Design review: a nanobody against a Cupriavidus DUF397 protein

The binder covers the face of an acidic helix and the edge of a nearby strand on its target, a DUF397 domain-containing protein from Cupriavidus. All structures and binding outcomes here are computational predictions, and none has been measured.

Target sequence: MTTLTIVHNGTSLQISGTYCRGYGDSHDEPGQDACFEVERITDSGVDVTHLHDMDEISDLALDAYLADAAFEAGQAADLKRDEVLA

Starting nanobody: QVQLVESGGGLAKPGGSLRLSCVATGTITRINSMGWYRQAPGKDRELVAEITSDGSTNYADSVKGRFTISRDDAKNAVYLQMSDLKSEDTAVYYCNIIISYEGRRGIVLLQYWGQGTRVTVSS

The two are predicted to dock like this:
């Protein structure tokens, strides 16, 4: 369970859900794209989940999750690059 | 991941002053805005002051002329100078930062909140 706070159309939303890792095809099963399965959306503590387009919010949440994770990964890569140069 | 550390709250007398500080730590990219909100017991959280990346400021009417927001981009910090404090200013004050990221389908705005610092104004 991961919770992200995203400003969407001028509104601050708390989005709770689960990141689903993507993977490629296997011999027995087709692969799966990465996703973020939204479980709950709150606006100032009020559950507004059914007021939103869940496909739209899931896409937005996936972008937010990956951007935050990629930013941390980029930070680690920058540190590794500095070690090589030093 | 971004973390916000608030400080400077406490007890003040009417007419007194306090200075709140909030420092964002972690890897900070493009800051869209920084601000202060407050929540008094039994009331909704309300905007107190905000400052955008271009330096524009916005204040709640109840604090105009008494409170001043400022930022220090080198430290990723935002400050709230509170003067002429009144009992109505008693609340928990929360730091807020909005950071923009490049997503797959455009800009994504993530919002981060501090833990809150308590301000009490009483005689």
């Amino acid at each position: 369970m991961t919770t992200l706070t995203i400003v969407h159309n001028g509104t601050s939303l708390q989005i709770s859900g689960t990141y689903c890792r993507g993977y490629g095809d296997s011999h027995d099963e087709p692969g799966q794209d990465a996703c973020f399965e939204v479980e709950r959306i709150t606006d100032s503590g009020v559950d507004v989940t059914h007021l939103h387009d869940m496909d739209e919010i899931s896409d937005l949440a996936l972008d937010a999750y990956l951007a935050d994770a990629a930013f941390e990964a980029g930070q680690a890569a920058d540190l590794k690059r500095d070690e090589v140069l030093a | 991941q971004v973390q916000l550390v608030e400080s400077g709250g406490g007890l003040a007398k009417p007419g007194g002053s306090l200075r709140l500080s909030c420092v964002a730590t972690g890897t900070i990219t493009r800051i869209n805005s920084m601000g202060w909100y407050r929540q008094a017991p039994g009331k909704d959280r309300e905007l107190v002051a905000e400052i955008t990346s271009d330096g524009s400021t916005n204040y709640a009417d109840s604090v105009k002329g008494r409170f001043t927001i400022s930022r220090d981009d080198a430290k990723n910090a935002v400050y709230l100078q509170m003067s002429d404090l009144k009992s109505e200013d008693t609340a928990v004050y929360y730091c807020n930062i909005i950071i923009s990221y490049e997503g797959r389908r455009g800009i994504v705005l993530l919002q981060y909140w501090g833990q809150g610092t308590r301000v009490t104004v009483s005689s």

Residues are numbered sequentially along each chain, without an antibody numbering scheme. The nanobody's CDR3 loop runs along the target's strand at Thr5 and Val7 and lies against its helix from Asp59 to Asp68, while CDR1 reaches the target's Phe71. Every substitution is in the binder. Each variant is built from and compared with the template, the best design so far.

Variant 1. Isoleucine 28 goes to valine, leucine 109 to phenylalanine and tyrosine 112 to glutamine. Ile28, in CDR1, has no regular contact; in CDR3, Leu109 pairs backbones with the target's Val7 and Tyr112 hydrogen-bonds to its Asp68. Predicted affinity is much lower. No reliable complex emerges, so the loss cannot be assigned to one substitution.

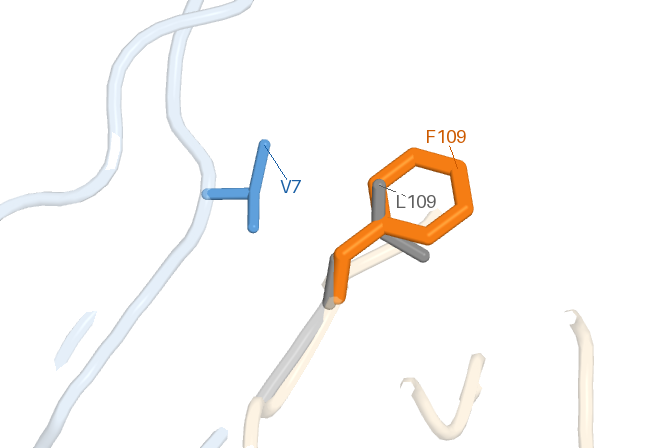
Leucine 109 to phenylalanine beside the target's Val7, with the old side chain gray, the new one orange and target residues blue. These views use one predicted model apiece and draw its polar contacts as dashes; the text goes by what most predictions agree on, which may be fewer bonds.

Variant 2. Tyrosine 101 changes to phenylalanine, glutamate 102 to proline and leucine 110 to tyrosine, all in CDR3. Tyr101 rests on the target's Ala67, Leu110 on its Ala64 and Asp68, and Glu102 is free. This is expected to be a far weaker binder, and its placement is uncertain. Proline may distort the loop, or tyrosine may crowd the helix.

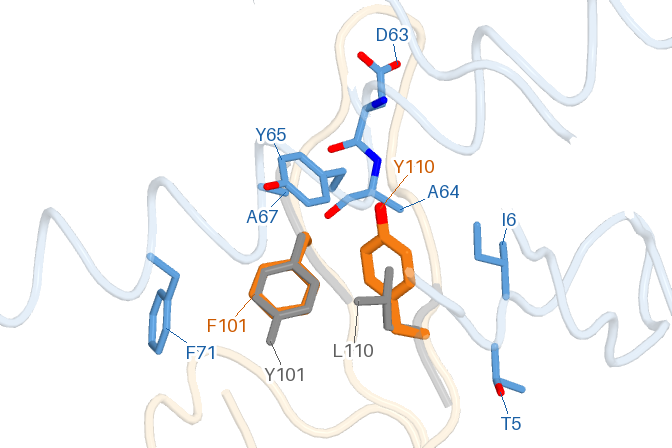
Leucine 110 to tyrosine and tyrosine 101 to phenylalanine, laid onto the template's pose near the target's Ile6, Ala64 and Ala67.

Variant 3. Isoleucine 98 becomes leucine, glycine 103 asparagine, arginine 105 lysine and leucine 110 arginine. Ile98 contacts the target's Val7, Gly103 grazes Asp63, Arg105 forms a salt bridge with Asp59, and Leu110 lies against the helix. Predicted affinity drops sharply, with no dependable binding mode. Burying a charge at 110 is one possible cause.

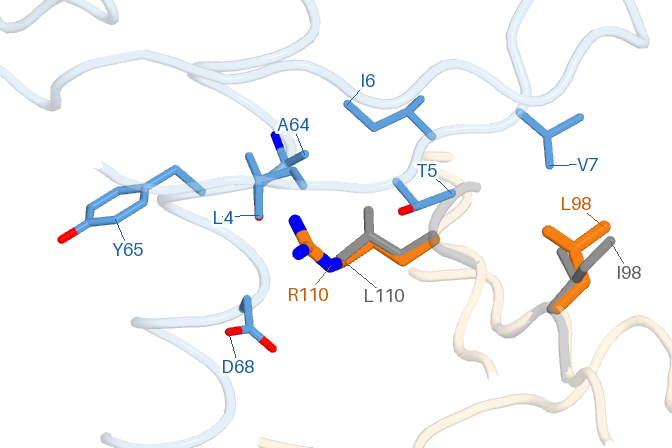
Leucine 110 to arginine and isoleucine 98 to leucine, laid onto the template's pose near the target's Val7, Ala64 and Asp68.

Variant 4. The substitutions are threonine 27 to leucine, arginine 104 to glycine, and leucines 109 and 110 to isoleucine. Thr27 touches the target's Phe71, Arg104 leans on Leu62 and forms a salt bridge with Asp63, and the leucines meet strand and helix respectively. A much weaker binder is expected. The model cannot place it convincingly, though glycine necessarily gives up the salt bridge.

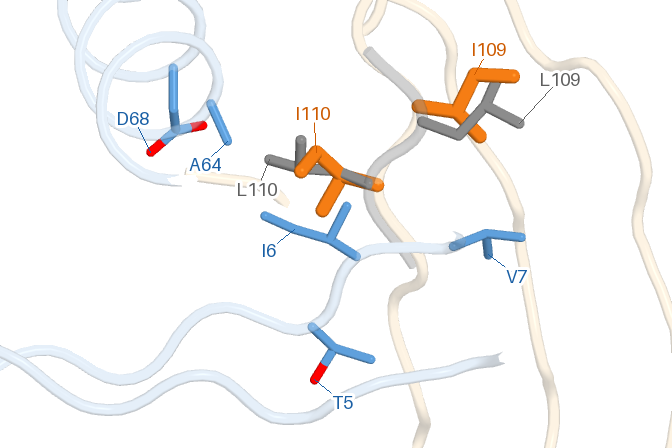
Leucines 109 and 110 to isoleucine, laid onto the template's pose near the target's Val7, Ala64 and Asp68.

Variant 5. Leucine 110, which contacts the target's Ala64 and Asp68, changes to isoleucine on its own. Predicted affinity is lower. Ile110 keeps Ala64 but loses Asp68. The two side chains are equally large and both nonpolar, so shape probably matters: isoleucine branches closer to the backbone and seems to fit less well.

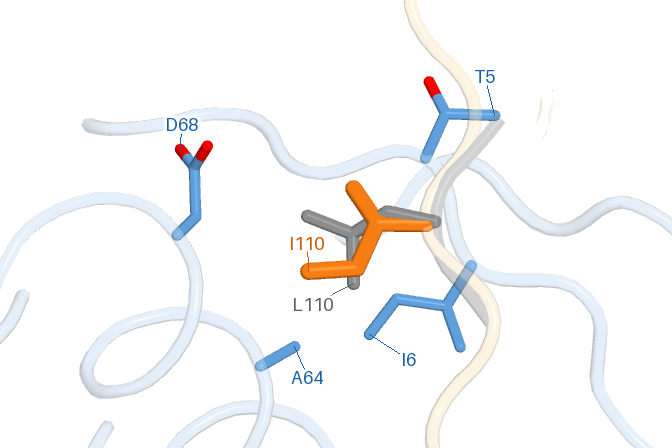
Leucine 110 to isoleucine, with the target's Thr5, Ile6, Ala64 and Asp68.

Variant 6. Threonine 29 goes to arginine, tyrosine 101 to leucine and leucine 110 to arginine. Thr29, in CDR1, has no lasting contact, while Tyr101 and Leu110 cover the target's Ala67 and Ala64. The variant is expected to be a far weaker binder, without a trustworthy pose. Arginine at 110 is shared with variant 3, which makes it a suspect.

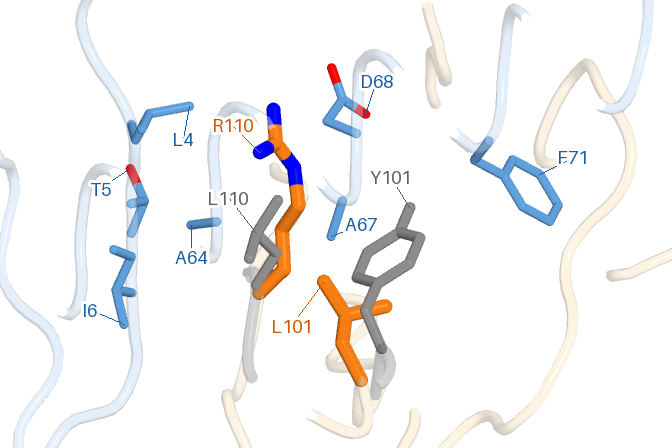
Leucine 110 to arginine and tyrosine 101 to leucine, laid onto the template's pose near the target's Ala64, Ala67 and Asp68.

Variant 7. Glutamate 102 becomes glutamine, arginine 104 lysine and leucine 109 aspartate. Glu102 is unengaged, Arg104 holds the target's Asp63, and Leu109 lies along its Val7. Predicted affinity falls. Gln102 brushes Ala67, Lys104 only grazes Asp63, and Asp109 keeps the backbone bond to Val7 without the side-chain packing. Tyr101 gains a hydrogen bond to Asp68, but the lost salt bridge and packing probably outweigh it.

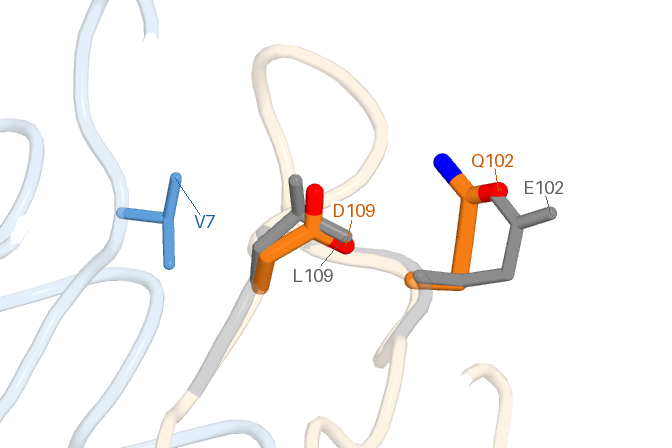
Leucine 109 to aspartate and glutamate 102 to glutamine, with the target's Val7.

Variant 8. Arginine 105 changes to lysine, valine 108 to isoleucine, leucine 110 to glutamine and tyrosine 112 to phenylalanine. Arg105 engages the target's Asp59 and Asp63, Val108 and Leu110 share Ala64, and Tyr112 bonds to Asp68. This is expected to be a weaker binder. Lys105 retains the Asp59 salt bridge but not the bond to Asp63, and Ile108 moves to Leu60 and Asp63. Gln110 sits loosely and Phe112 disengages, so several losses may add up.

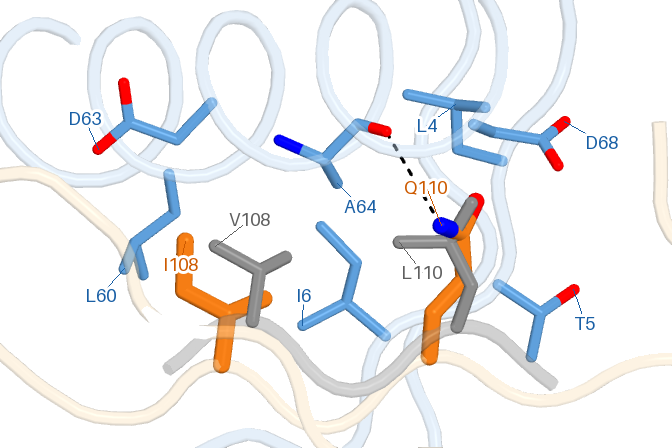
Valine 108 to isoleucine and leucine 110 to glutamine, with the target's Ile6, Leu60, Asp63 and Ala64.

Variant 9. Glutamine 111 goes to proline. Gln111, in CDR3, pairs backbones with the target's Thr5 and hydrogen-bonds to its Ser12. Predicted affinity is lower. Pro111 lies against Thr5, Ile6 and Val7, but both hydrogen bonds disappear. Proline has no backbone NH and no polar side chain, which likely makes it a poor partner for this strand.

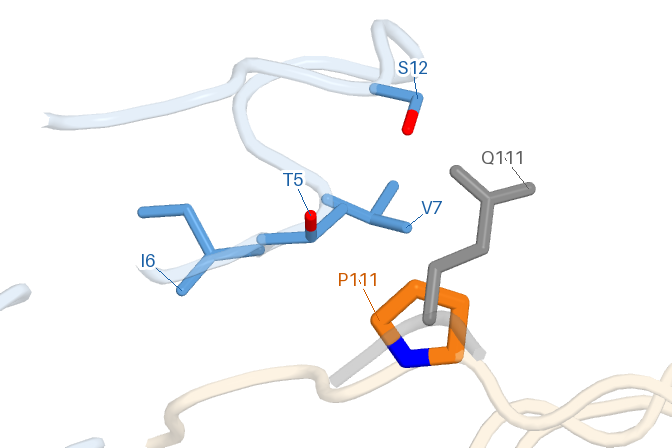
Glutamine 111 to proline, with the target's Thr5, Ile6, Val7 and Ser12.

Variant 10. Glycine 103 and leucine 109 both become tyrosine, and leucine 110 becomes valine. Gly103 skims the target's Asp63, Leu109 meets Val7, and Leu110 meets Ala64 and Asp68. Predicted affinity is far lower, and the binding geometry is unresolved. Valine branches early, like isoleucine, and may fit poorly at 110, but either tyrosine could also contribute.

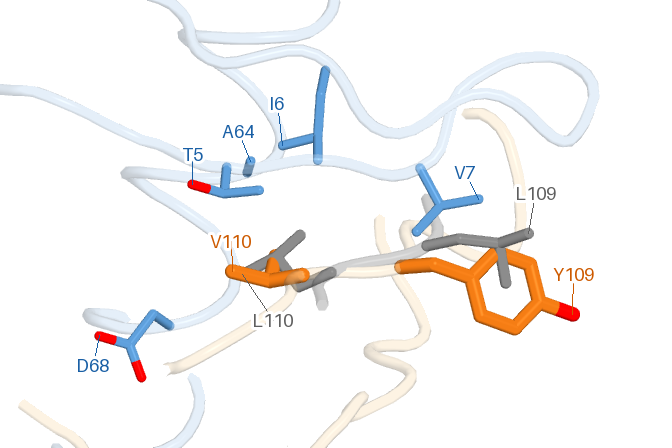
Leucine 109 to tyrosine and leucine 110 to valine, with the target's Val7, Ala64 and Asp68.

Variant 11. The substitutions are tyrosine 101 to asparagine, arginine 104 to aspartate and arginine 105 to asparagine. Tyr101 covers the target's Ala67, and the arginines pair with its Asp63 and Asp59. A much weaker binder is expected, with no credible complex. Removing both positive charges and adding a negative one probably turns attraction to the acidic helix into repulsion.

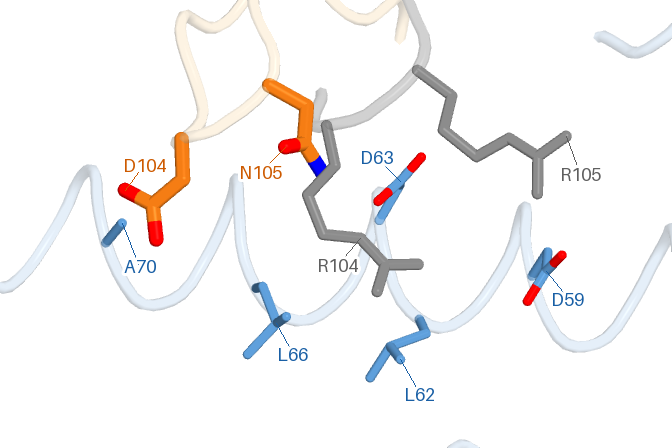
Arginine 104 to aspartate and arginine 105 to asparagine, laid onto the template's pose near the target's Asp59, Leu62 and Asp63.

Variant 12. Threonine 27 changes to glutamine, tyrosine 101 to tryptophan and tyrosine 112 to phenylalanine. The old residues touch the target's Phe71, Ala67 and Asp68, respectively. Predicted affinity is essentially unchanged, and the template stays. The binder shifts: Gln27 meets Gly74, Trp101 spans Ala67 and Phe71, and Phe112 rests on Asp68 without a hydrogen bond. New contacts from the binder's Gln1 and Val2 may offset those lost by Ile98 and Val108.

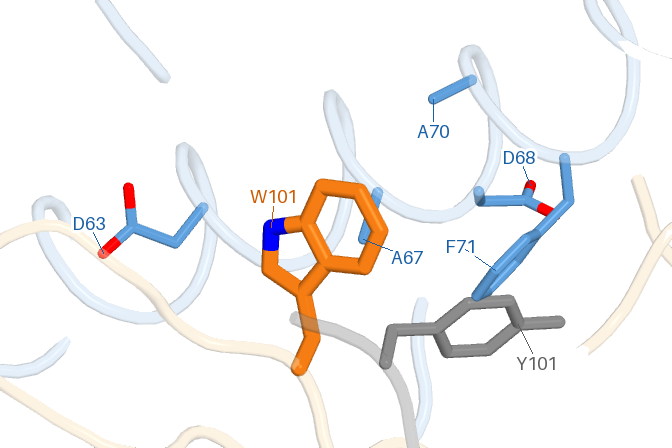
Tyrosine 101 to tryptophan, with the target's Ala67, Asp68 and Phe71.

Variant 13. Threonine 27 goes to alanine, tyrosine 101 to tryptophan, glycine 103 to arginine and leucine 110 to aspartate. These positions lie against the target's Phe71, Ala67, Asp63 (lightly) and Ala64 with Asp68. Predicted affinity is much lower, and no pose can be trusted. Tryptophan was tolerated in variant 12, so suspicion falls elsewhere, especially on an aspartate placed beside the target's Asp68.

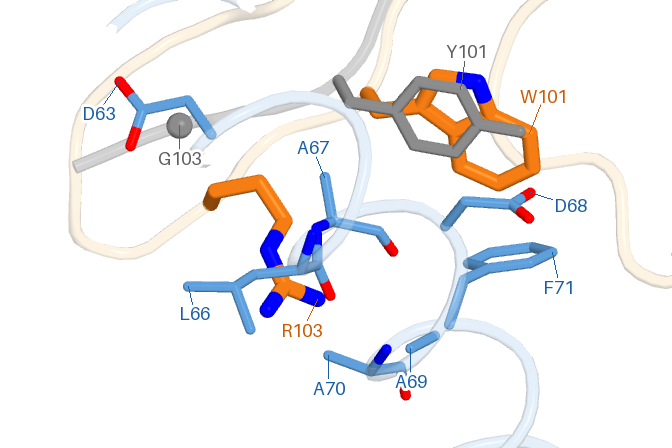
Tyrosine 101 to tryptophan and glycine 103 to arginine, laid onto the template's pose near the target's Asp63, Ala67 and Phe71.

Variant 14. Arginine 104, which lies against the target's Leu62 and forms a salt bridge with Asp63, becomes tyrosine. The result is expected to be a weaker binder. Tyr104 hardly reaches Asp63, and new contacts from Tyr101 to Asp68 and Leu110 to Ile6 do not compensate. Lysine also lost this grip, suggesting that arginine's reach and hydrogen bonding matter along with its charge.

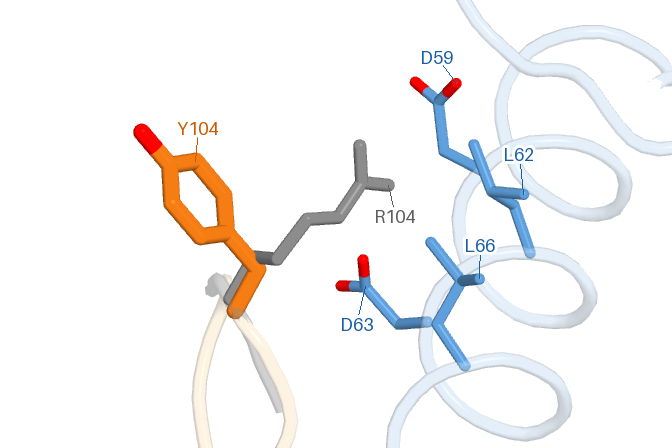
Arginine 104 to tyrosine, with the target's Asp59, Leu62 and Asp63.

Variant 15. Isoleucine 99, a CDR3 residue with no regular target contact, changes to leucine. Predicted affinity is higher, and this variant becomes the template. The binder shifts, and both Leu99 and the framework's Val2 now lie against the target's Phe71. Leucine's shape probably allows better nonpolar packing around that ring.

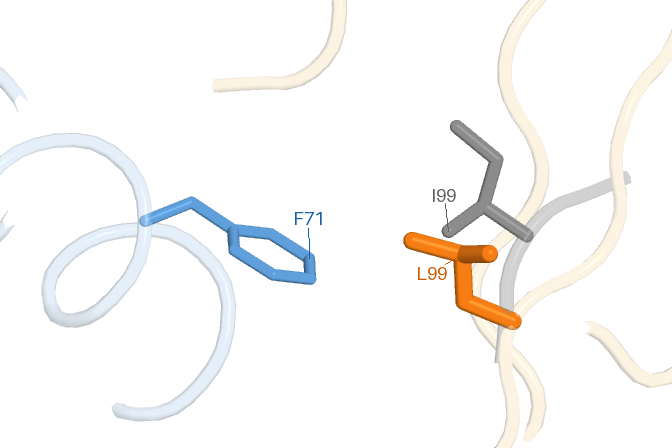
Isoleucine 99 to leucine, with the target's Phe71.

Variant 16. Threonine 29 goes to valine, threonine 52 to lysine, leucine 99 to glycine and valine 108 to isoleucine. Thr29 and Leu99 now touch the target's Phe71, Val108 touches Ala64, and Thr52, in CDR2, is free. Predicted affinity declines. Val29 keeps Phe71, Lys52 stays free, and Ile108 adds Ile6, Leu60 and Asp63. However, neither Gly99 nor Val2 holds Phe71, the likeliest source of the loss.

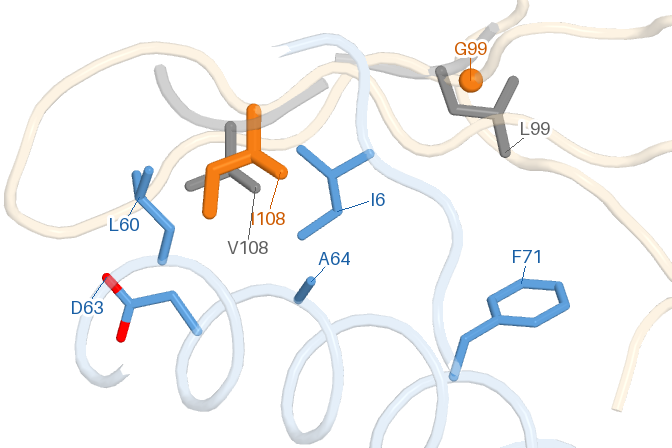
Valine 108 to isoleucine and leucine 99 to glycine, with the target's Ile6, Leu60, Ala64 and Phe71.

Variant 17. Glutamate 102 becomes leucine, isoleucine 107 threonine and glutamine 111 glutamate. Of these CDR3 residues, only Gln111 engages the target, at Thr5, Val7 and Ser12. This is expected to be a stronger binder, and all three substitutions are carried forward. Glu111 preserves those contacts, while Leu102 and Thr107 form no steady ones. The binder's Gln1 and Val2 gain hydrogen bonds to the target's Thr3 and Asp68, but the contacts do not reveal which substitution helps.

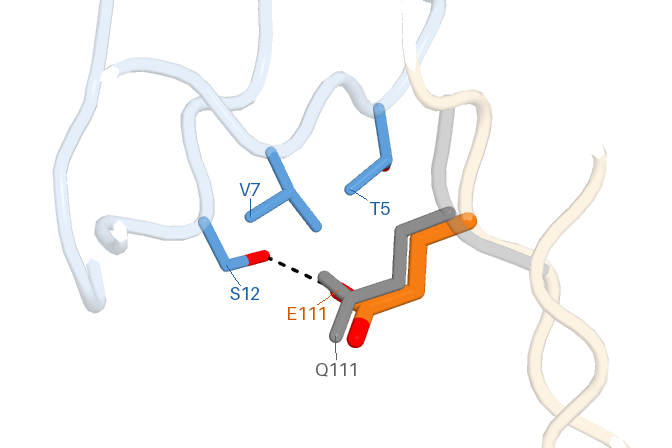
Glutamine 111 to glutamate, with the target's Thr5, Val7 and Ser12.

Variant 18. Threonine 29 changes to serine, serine 100 to lysine, valine 108 to glutamine and leucine 109 to histidine. Thr29 and Ser100 graze the target's Phe71, Val108 now meets Ile6, and Leu109 pairs with Val7. Predicted affinity is higher, and the variant becomes the template. Ser29 disengages, Lys100 still grazes Phe71, Gln108 reaches Leu60, and His109 keeps both the bond and the packing with Val7. Tyr101, Arg105 and Leu110 add contacts with Phe71, Leu60 and Ala67, respectively, suggesting that the substitutions together seat the loop more closely.

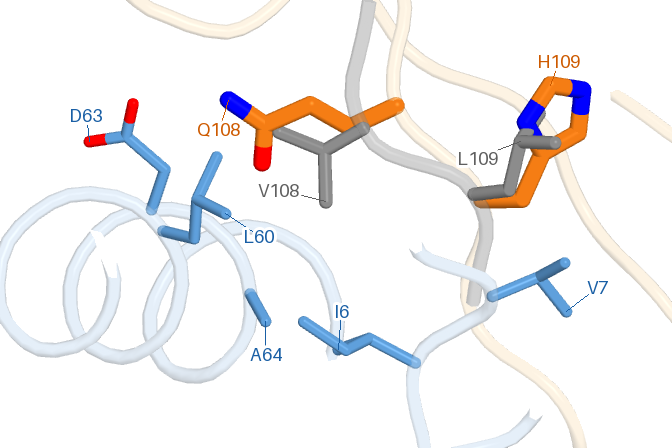
Leucine 109 to histidine and valine 108 to glutamine, with the target's Ile6, Val7 and Leu60.

Variant 19. Arginine 30 goes to asparagine, glutamine 108 to tyrosine, leucine 110 to arginine and tyrosine 112 to isoleucine. Arg30, in CDR1, forms a salt bridge with the target's Asp78, Gln108 touches Leu60, and Tyr112 bonds to Asp68. Leu110 nestles among Leu4, Ala64, Ala67, Asp68 and Phe71. Predicted affinity is far lower, with no convincing complex. Losing polar anchors while charging a mostly nonpolar site could explain it.

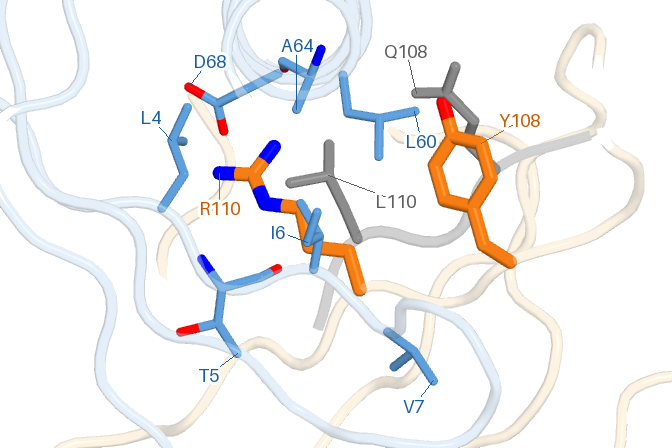
Leucine 110 to arginine and glutamine 108 to tyrosine, laid onto the template's pose near the target's Leu4, Leu60, Ala64 and Asp68.

The best design is variant 18, which also carries the substitutions from variants 15 and 17. It is expected to be a much stronger binder than the starting nanobody, and its interface is predicted with confidence.

Final nanobody: QVQLVESGGGLAKPGGSLRLSCVATGTISRINSMGWYRQAPGKDRELVAEITSDGSTNYADSVKGRFTISRDDAKNAVYLQMSDLKSEDTAVYYCNIILKYLGRRGTQHLEYWGQGTRVTVSS

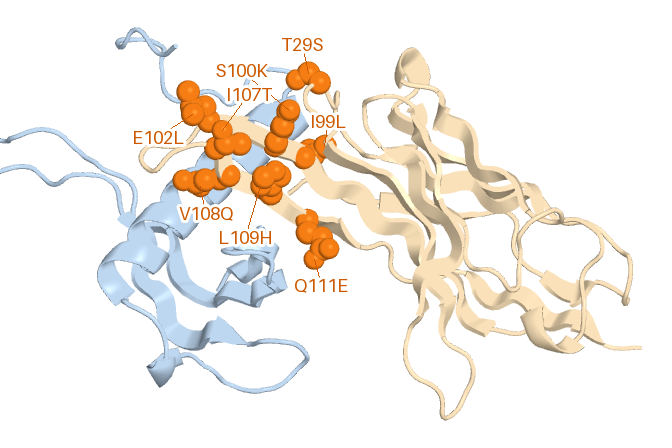
The final complex, with the target pale blue, the binder pale orange and side chains that differ from the start as orange spheres.

The predictions favor a CDR3 that pairs with the target's strand while covering its helix. Along the strand, binder positions 109 and 111 supply backbone bonds to Val7 and Thr5. Leucine or histidine at 109 also covers Val7, and glutamine or glutamate at 111 bonds to Ser12. Proline at 111 is disfavored.

Between strand and helix, the predictions favor leucine at 110. Every variant replacing it fares worse, although only isoleucine is tested alone. Around the target's Phe71, they favor nonpolar packing from Leu99 and Val2, with an aromatic ring at 101. In the final model, the binder's Leu102 also reaches the target's Leu79 and Leu85, and Gln108 covers Leu60.

For the target's acidic residues, the predictions favor arginines at 104 and 105 facing Asp59 and Asp63, and the final model also uses Arg30 at Asp78 and Tyr112 at Asp68. The changes to avoid are those that remove the CDR3 arginines, put charge or a different shape at 110, interrupt the strand pairing or uncover Phe71.